# Designing a minibinder against a YdhG-like domain

The target is a YdhG-like domain-containing protein, modelled with this sequence: MTAAEVDAYIQAQPEPQRSTLEHLRSQILAVIPEAEQCISYAMPGFRVNGRVVAGFASYNKHIGYYPHSGQVFRMMMEDLSGYEVSEKGGGVKFPIDHAVPDALIEKLIAVRMAQAFPAG

The binder is a helical, 68-residue minibinder that starts as: SLSVAEQYEGLAELERRFDALGELLARLDKAGEVSEEEAAKTIEDFMQIKDVMDAIEARIKAEEAALQ

Structure prediction before any mutation:
Amino acid sequence: MTAAEVDAYIQAQPEPQRSTLEHLRSQILAVIPEAEQCISYAMPGFRVNGRVVAGFASYNKHIGYYPHSGQVFRMMMEDLSGYEVSEKGGGVKFPIDHAVPDALIEKLIAVRMAQAFPAG
Amino acid sequence: SLSVAEQYEGLAELERRFDALGELLARLDKAGEVSEEEAAKTIEDFMQIKDVMDAIEARIKAEEAALQ
């Protein structure tokens, strides 16, 4: 599973999702440039030290962002107050046509990384 | 009681089945046979199950380490 597979997924999407997802991928890789890009559950994922820590899927009316844990959003409720978080807390809806703030992506990944790789 | 090897084998089978369900969901979504809301909700359920599978793996690794 490679960066080419993630690129193929993004290039297959209609605009405005395609451009927004290209940017989202860049935002994620700016935070975790060492991540292995992969396809997990038929959607792009970003793996660090054997665990997927970020992923996204393209939908007609939103982009789904998935931290690959049901625990992350509980620690970020205020930061996500302007977004629709799923009932079970496993996904958040992002707009199809503009980027979310870099700081939000940075925190989503930082919280997930701390949860996935706690100091022992 | 299952051996460490048998537990890893079971976890690998769960992972294969889970990946197959994800691929099926993607095909059904592309074909218009599930709503986007149902697809998003199903992926969220996958995230909860992923937490459980990670916990199972951690338990197996702890048991494996204790046998050494």

The target's site combines strand residues, including Met43, Arg51 and Tyr66, with loops carrying Tyr41, Tyr59, Asn60, His62, His68 to Gln71, Ser86, Lys88 and Gly90. Arg112 and Gln115 add a helical component.

Every structure and binding outcome here comes from prediction, and none has been measured. Each step mutates the best design so far, called the reference, and is compared with it.

## 1. D45P

Proline replaces Asp45 in the binder's second helix. The starting design cannot be placed reliably on the target, so the aspartate's contacts are unknown. Predicted binding deteriorates after D45P. The placement stays uncertain, though proline plausibly disrupts the helix, and the starting design remains the reference.

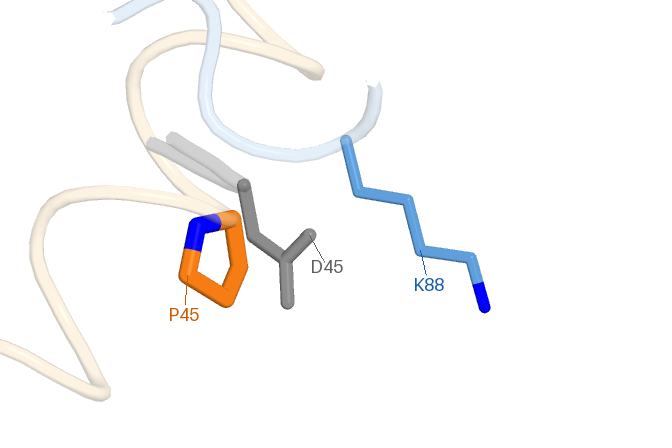
D45P and target Lys88, with the old side chain gray, the new one orange and target residues blue. Each close-up shows one of several predicted models, with close polar atoms joined by dashes; the text counts only contacts that most of the models share.

## 2. D54P

Further along helix 2, binder Asp54, also without assignable contacts, becomes proline. D54P is predicted to disfavor binding and is dropped. Again no dependable arrangement emerges. Proline lacks the amide hydrogen that helical hydrogen bonding needs, which may explain both results.

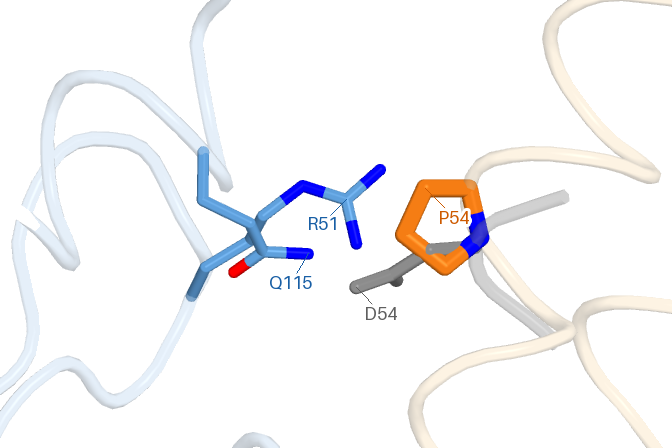
D54P with target Arg51 and Gln115, the old binder superimposed on the new pose.

## 3. Q48I

Isoleucine replaces binder Gln48 in helix 2, whose partners are likewise unknown. With Q48I, the modelled complex seems far more tightly bound. The binder now takes a defined position, with Ile48 against target Lys88. A nonpolar side chain probably suits the hydrocarbon stretch of that lysine. This variant becomes the reference.

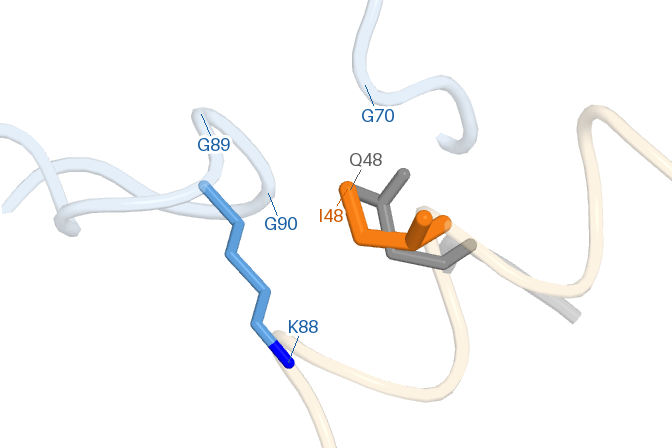
Q48I with target Gly70, Lys88, Gly89 and Gly90.

## 4. T42V/E44D

Both mutations lie in helix 2, where binder Thr42 has no lasting target contact and Glu44 rests against target Ser86 and Gly90. Predicted binding deteriorates after T42V/E44D, and neither is kept.

Val42 also lacks a steady partner. Asp44 hydrogen-bonds to target Ser86 and the backbone of Glu87, Lys88 and Gly90, while binder Ala40 loses target Tyr59. Added hydrogen bonds thus guarantee no improvement, although either mutation could be responsible.

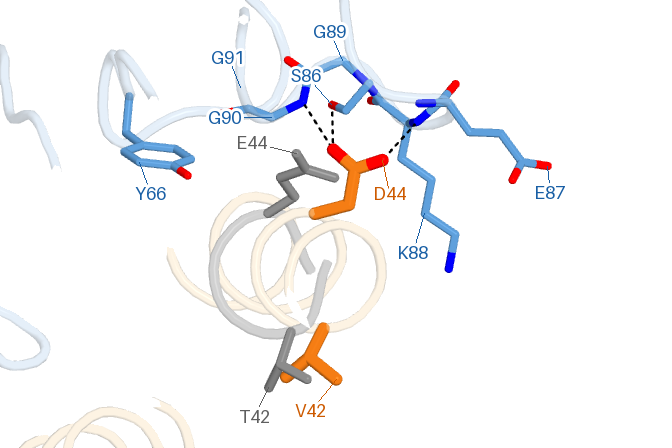
T42V/E44D with target Tyr66 and Ser86 through Gly91.

## 5. A58D

Binder Ala58, late in helix 2 and without a regular target partner, becomes aspartate. A58D is predicted to favor binding and is carried forward. Asp58 forms a salt bridge with target Arg51, and binder Asp54 gains a backbone hydrogen bond to the same arginine. Complementary charge likely secures this end of the helix.

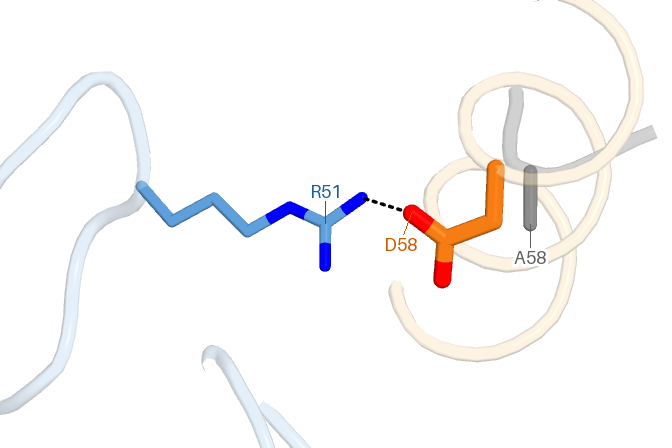
A58D with target Arg51.

## 6. F18M

In helix 1, methionine replaces binder Phe18, which only grazes target Tyr41. With F18M, the computed complex seems more tightly bound, giving a new reference. Binder Met18, Glu15 and Asp19 all settle against that tyrosine, and Glu15 also hydrogen-bonds to it. Flexible methionine may fit around the ring better than rigid phenylalanine does.

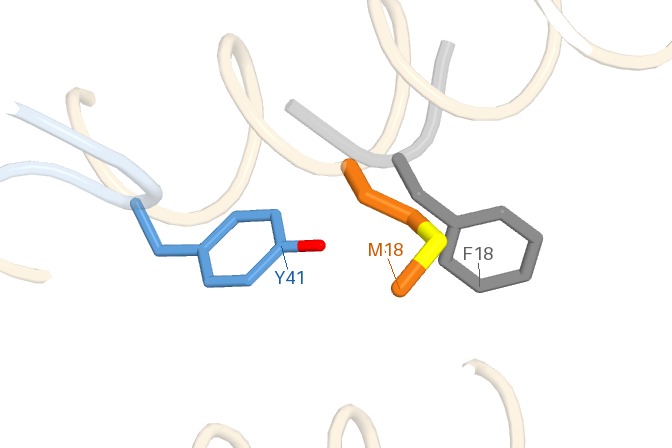
F18M with target Tyr41.

## 7. E44L

Binder Glu44, lying against target Ser86 and Gly90, becomes leucine. Predicted binding deteriorates sharply after E44L, so glutamate stays. Leu44 keeps those neighbors and adds target Tyr66, but binder Glu15 and Met47 lose their packing with target Tyr41 and Ser69, respectively. A branched, nonpolar group at this loop may shift how the binder sits.

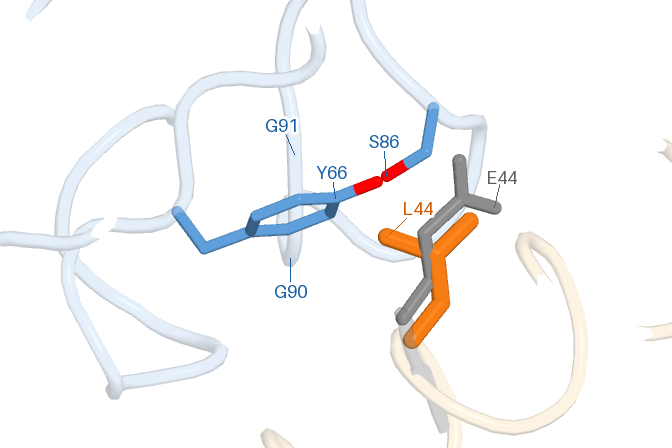
E44L with target Tyr66, Ser86, Gly90 and Gly91.

## 8. E15K/M47F

This step mutates both helices. Binder Glu15 hydrogen-bonds to target Tyr41, and binder Met47 nestles among target Tyr41, Tyr66, His68, Ser69 and Gly90. E15K/M47F is predicted to disfavor binding strongly and is discarded.

Phe47 keeps those neighbors and adds target Met43, but Lys15 has no lasting partner, and binder Asp19 loses its hold on target Tyr41. The disturbed tyrosine contacts or the bulkier ring could be the cause, and the pair cannot separate them.

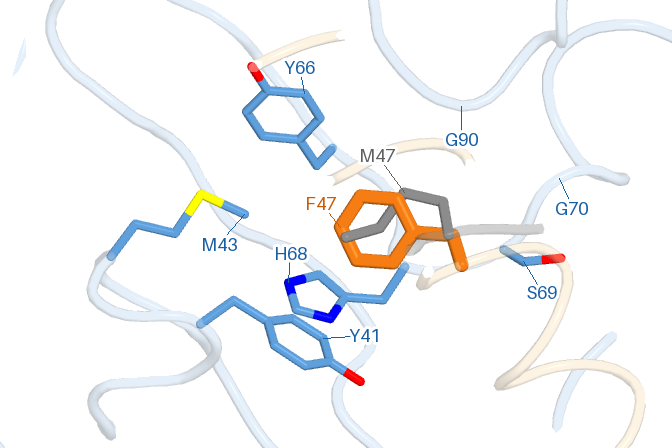
M47F with target Tyr41, Met43, Tyr66, His68, Ser69 and Gly90.

## 9. I48N

Asparagine replaces binder Ile48, which leans on target Lys88. With I48N, the modelled complex seems more loosely bound, so isoleucine is retained. Asn48 only brushes target Gly70, Lys88 and Gly90. Taken with the original glutamine, this suggests that polar amides offer too little nonpolar surface here.

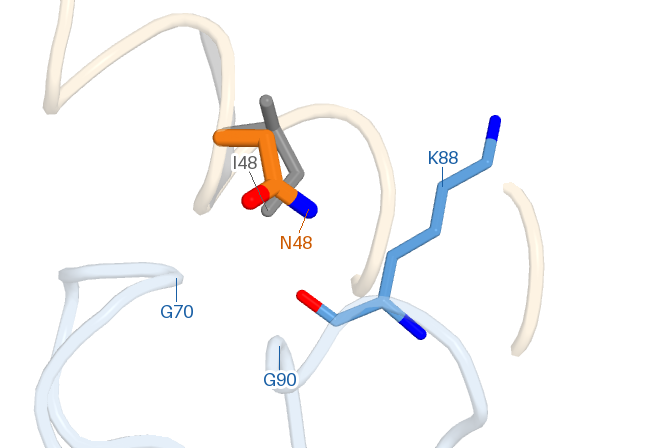
I48N with target Gly70, Lys88 and Gly90.

## 10. D51L

Leucine replaces binder Asp51 in helix 2, which hydrogen-bonds to target Ser69 and the Gly70 backbone and touches Gln71. Predicted binding deteriorates greatly after D51L, and the reference stands. Leu51 contacts only target Gly70, while binder Glu15 and Asp19 lose their hydrogen bonds to target Tyr41. The loop at Ser69 probably needs a hydrogen-bonding side chain, which leucine cannot supply.

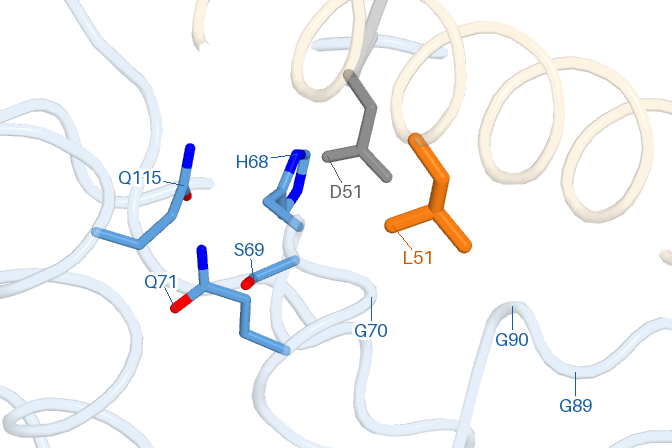
D51L with target His68, Ser69, Gly70 and Gln71.

## 11. E36F

Early in helix 2, phenylalanine replaces binder Glu36, which touches target Tyr59 and Asn60 and hydrogen-bonds to the latter's backbone. E36F is expected to disfavor binding strongly and is dropped. Phe36 meets target Tyr59, His62 and Lys93, but the backbone bond disappears, and binder Glu15 and Met47 lose some packing. Aromatic contact apparently cannot replace the polar anchor.

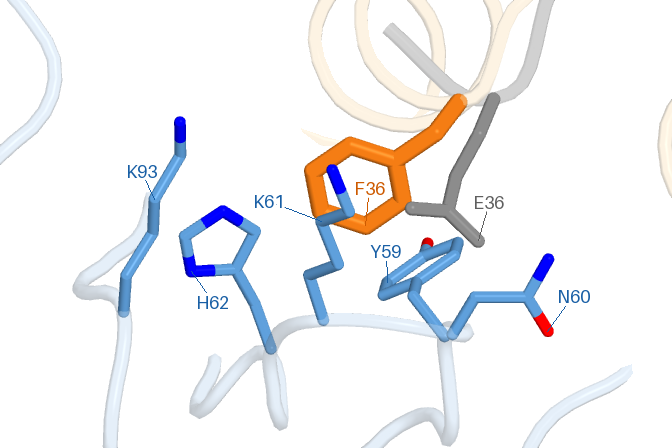
E36F with target Tyr59, Asn60, His62 and Lys93.

## 12. E36D/A40E

Binder Glu36, beside target Tyr59 and Asn60, now shortens to aspartate, while binder Ala40, also touching Tyr59, becomes glutamate. With E36D/A40E, the predicted complex seems more tightly bound, and both join the reference.

Asp36 preserves the Tyr59 contact and the Asn60 backbone bond. Glu40 lies along Tyr59 and hydrogen-bonds to target His62 and Tyr66. That longer reach is a plausible explanation, but neither mutation is tested alone.

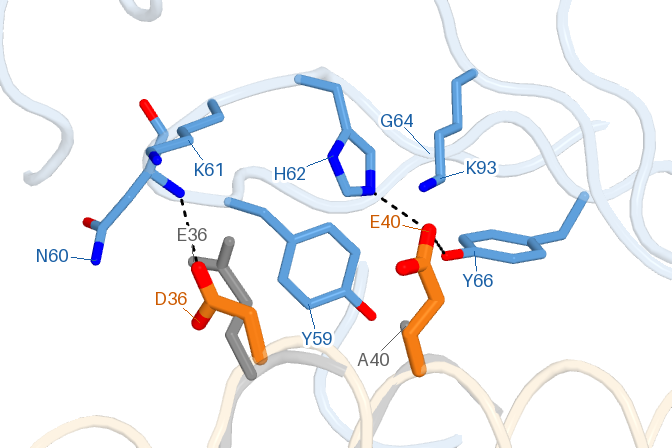
E36D/A40E with target Tyr59, Asn60, His62 and Tyr66.

## 13. D19Y/E44L

Tyrosine replaces binder Asp19 in helix 1, which touches target Tyr41 and hydrogen-bonds to its backbone. Leucine again replaces binder Glu44 beside target Ser86 and Gly90. Predicted binding deteriorates sharply after D19Y/E44L, and neither is kept.

Tyr19 only skims target Ile39 and Tyr41, Leu44 adds target Tyr66, and binder Asp45 loses its salt bridge to target Lys88. Since E44L alone is very costly in step 7, the share of D19Y is unclear.

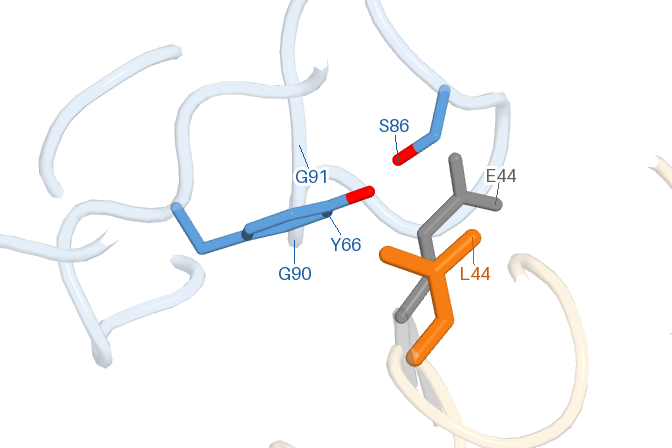
The E44L mutation of this pair, with target Tyr66, Ser86 and Gly90.

## 14. E23K

This mutation reverses the charge of binder Glu23, a helix 1 residue in faint contact with target Ala42. E23K has a roughly neutral influence on predicted binding, leaving the reference unchanged. Lys23 just grazes target Tyr41 and Ala42, so the position is probably too peripheral for charge to matter much.

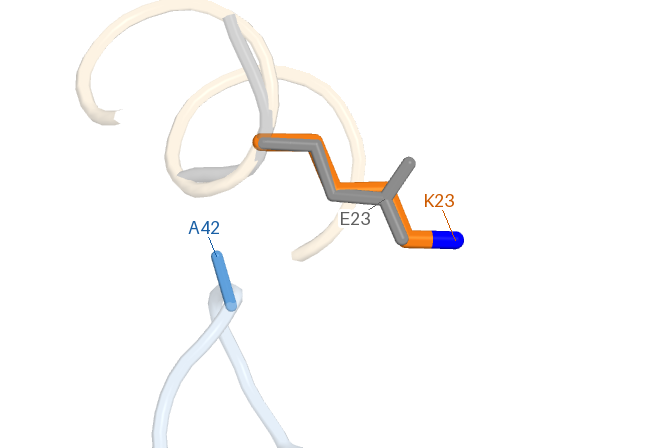
E23K with target Ala42.

## 15. E23I

The same binder glutamate, at the fringe of target Ala42, becomes isoleucine. With E23I, the modelled complex seems about as tightly bound, and Glu23 stays. Ile23 makes only glancing contact with target Tyr41 and Ala42. As with lysine, binder Asp19 loses its packing against Tyr41 at little apparent cost, again suggesting a tolerant position.

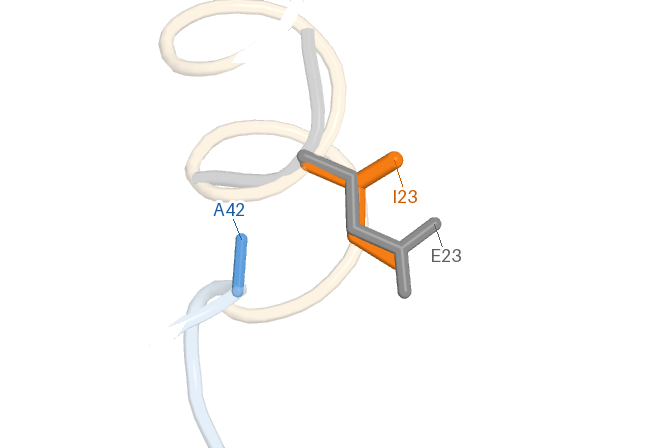
E23I with target Ala42.

## 16. M18I

Isoleucine replaces binder Met18, which rests on target Tyr41. Predicted binding deteriorates after M18I, so methionine is kept. Ile18 still meets the tyrosine, as binder Lys50 now does, but binder Glu15 loses its hydrogen bond and packing there. Phenylalanine also lacks those Glu15 contacts, so an unbranched, flexible chain may be what allows them.

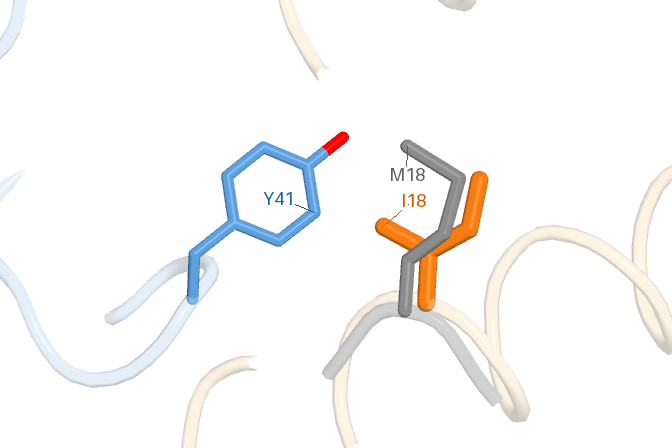
M18I with target Tyr41.

## 17. I48W

Binder Ile48, against target Lys88, grows to tryptophan. I48W has an approximately neutral influence on computed binding and is not adopted. Trp48 spreads over target Gly70, Gln71 and Lys88 and hydrogen-bonds to the Lys88 backbone. Nonpolar contact with the lysine seems to be what matters, and isoleucine already provides it.

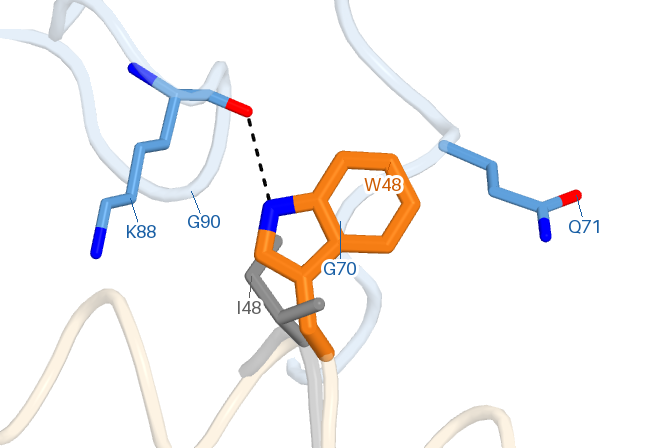
I48W with target Gly70, Gln71, Lys88 and Gly90.

## 18. E44Q

Glutamine removes the charge of binder Glu44, next to target Ser86 and Gly90. With E44Q, the predicted complex seems about as tightly bound, and the reference holds. Gln44 keeps the same contacts. Alongside the leucine and aspartate variants, this suggests that length and polarity matter more than charge, although aspartate is tested only with T42V.

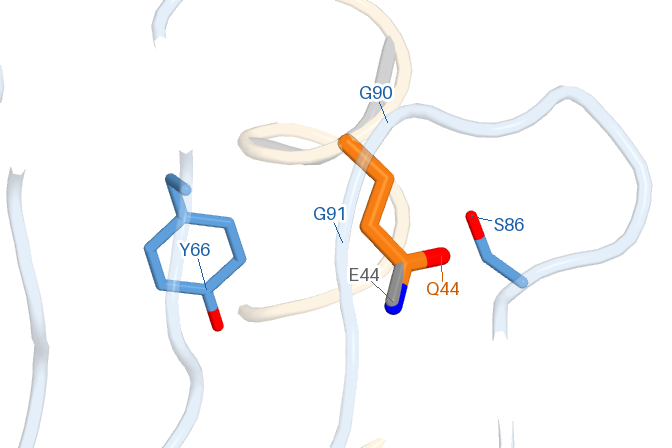
E44Q with target Tyr66, Ser86, Gly90 and Gly91.

## 19. M47N

Asparagine replaces binder Met47, which sits among target Tyr41, Tyr66, His68, Ser69 and Gly90 and shares a backbone hydrogen bond with Gly70. Predicted binding deteriorates greatly after M47N, so methionine remains.

Asn47 retains His68 and Ser69 and hydrogen-bonds to the Gly90 backbone, but loses the tyrosines and the Gly70 bond. Binder Glu15 and Asp19 also lose contacts with target Tyr41. A short polar group probably underfills this aromatic pocket.

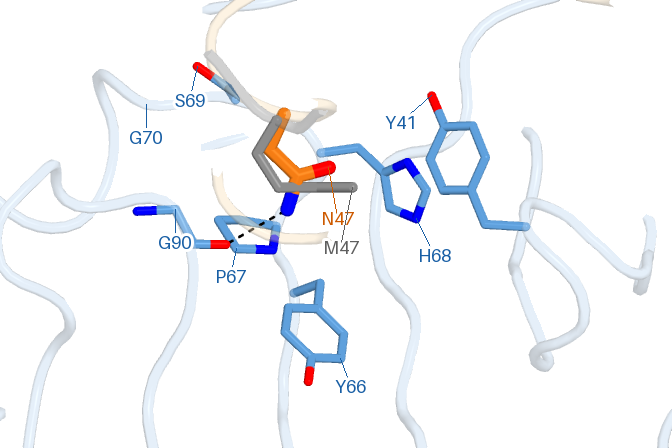
M47N with target Tyr41, Tyr66, His68, Ser69, Gly70 and Gly90.

## The best design in the series

The reference from step 12 ranks highest. It carries F18M/E36D/A40E/Q48I/A58D, has a confidently modelled interface, and is predicted to bind far better than the start.

Its sequence is: SLSVAEQYEGLAELERRMDALGELLARLDKAGEVSDEEAEKTIEDFMIIKDVMDAIEDRIKAEEAALQ

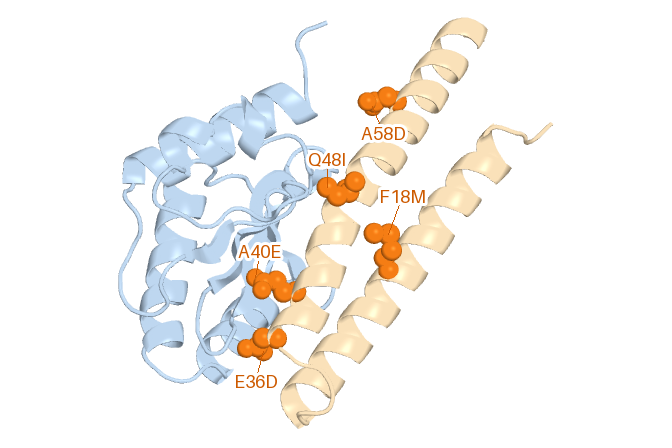
The whole final complex, with the target pale blue, the binder pale orange and side chains that differ from the start as orange spheres.

## What this target wants from a binder

The predictions favor a nonpolar center on helix 2. Binder Met47 fits among target Tyr41, Tyr66 and His68, flanked by binder Ile43 and Phe46, which are not varied here. Position 48 accepts isoleucine or tryptophan against target Lys88.

Around this center, they favor polar side chains. Binder Asp51 hydrogen-bonds to target Ser69 and Gly70, and glutamate or glutamine at 44 suits target Ser86 and Gly90. At one end, binder Asp36 and Glu40 together engage target Tyr59, Asn60, His62 and Tyr66. At the other, binder Asp54, Glu57 and Asp58 form salt bridges with target Arg51. On helix 1, flexible Met18 joins Glu15 and Asp19 around target Tyr41, while binder position 23 tolerates varied chemistry.

The predictions argue against proline in helix 2, hydrophobic replacements at binder positions 36, 44 and 51, asparagine at 47, polar amides at 48, and rigid or branched side chains at 18.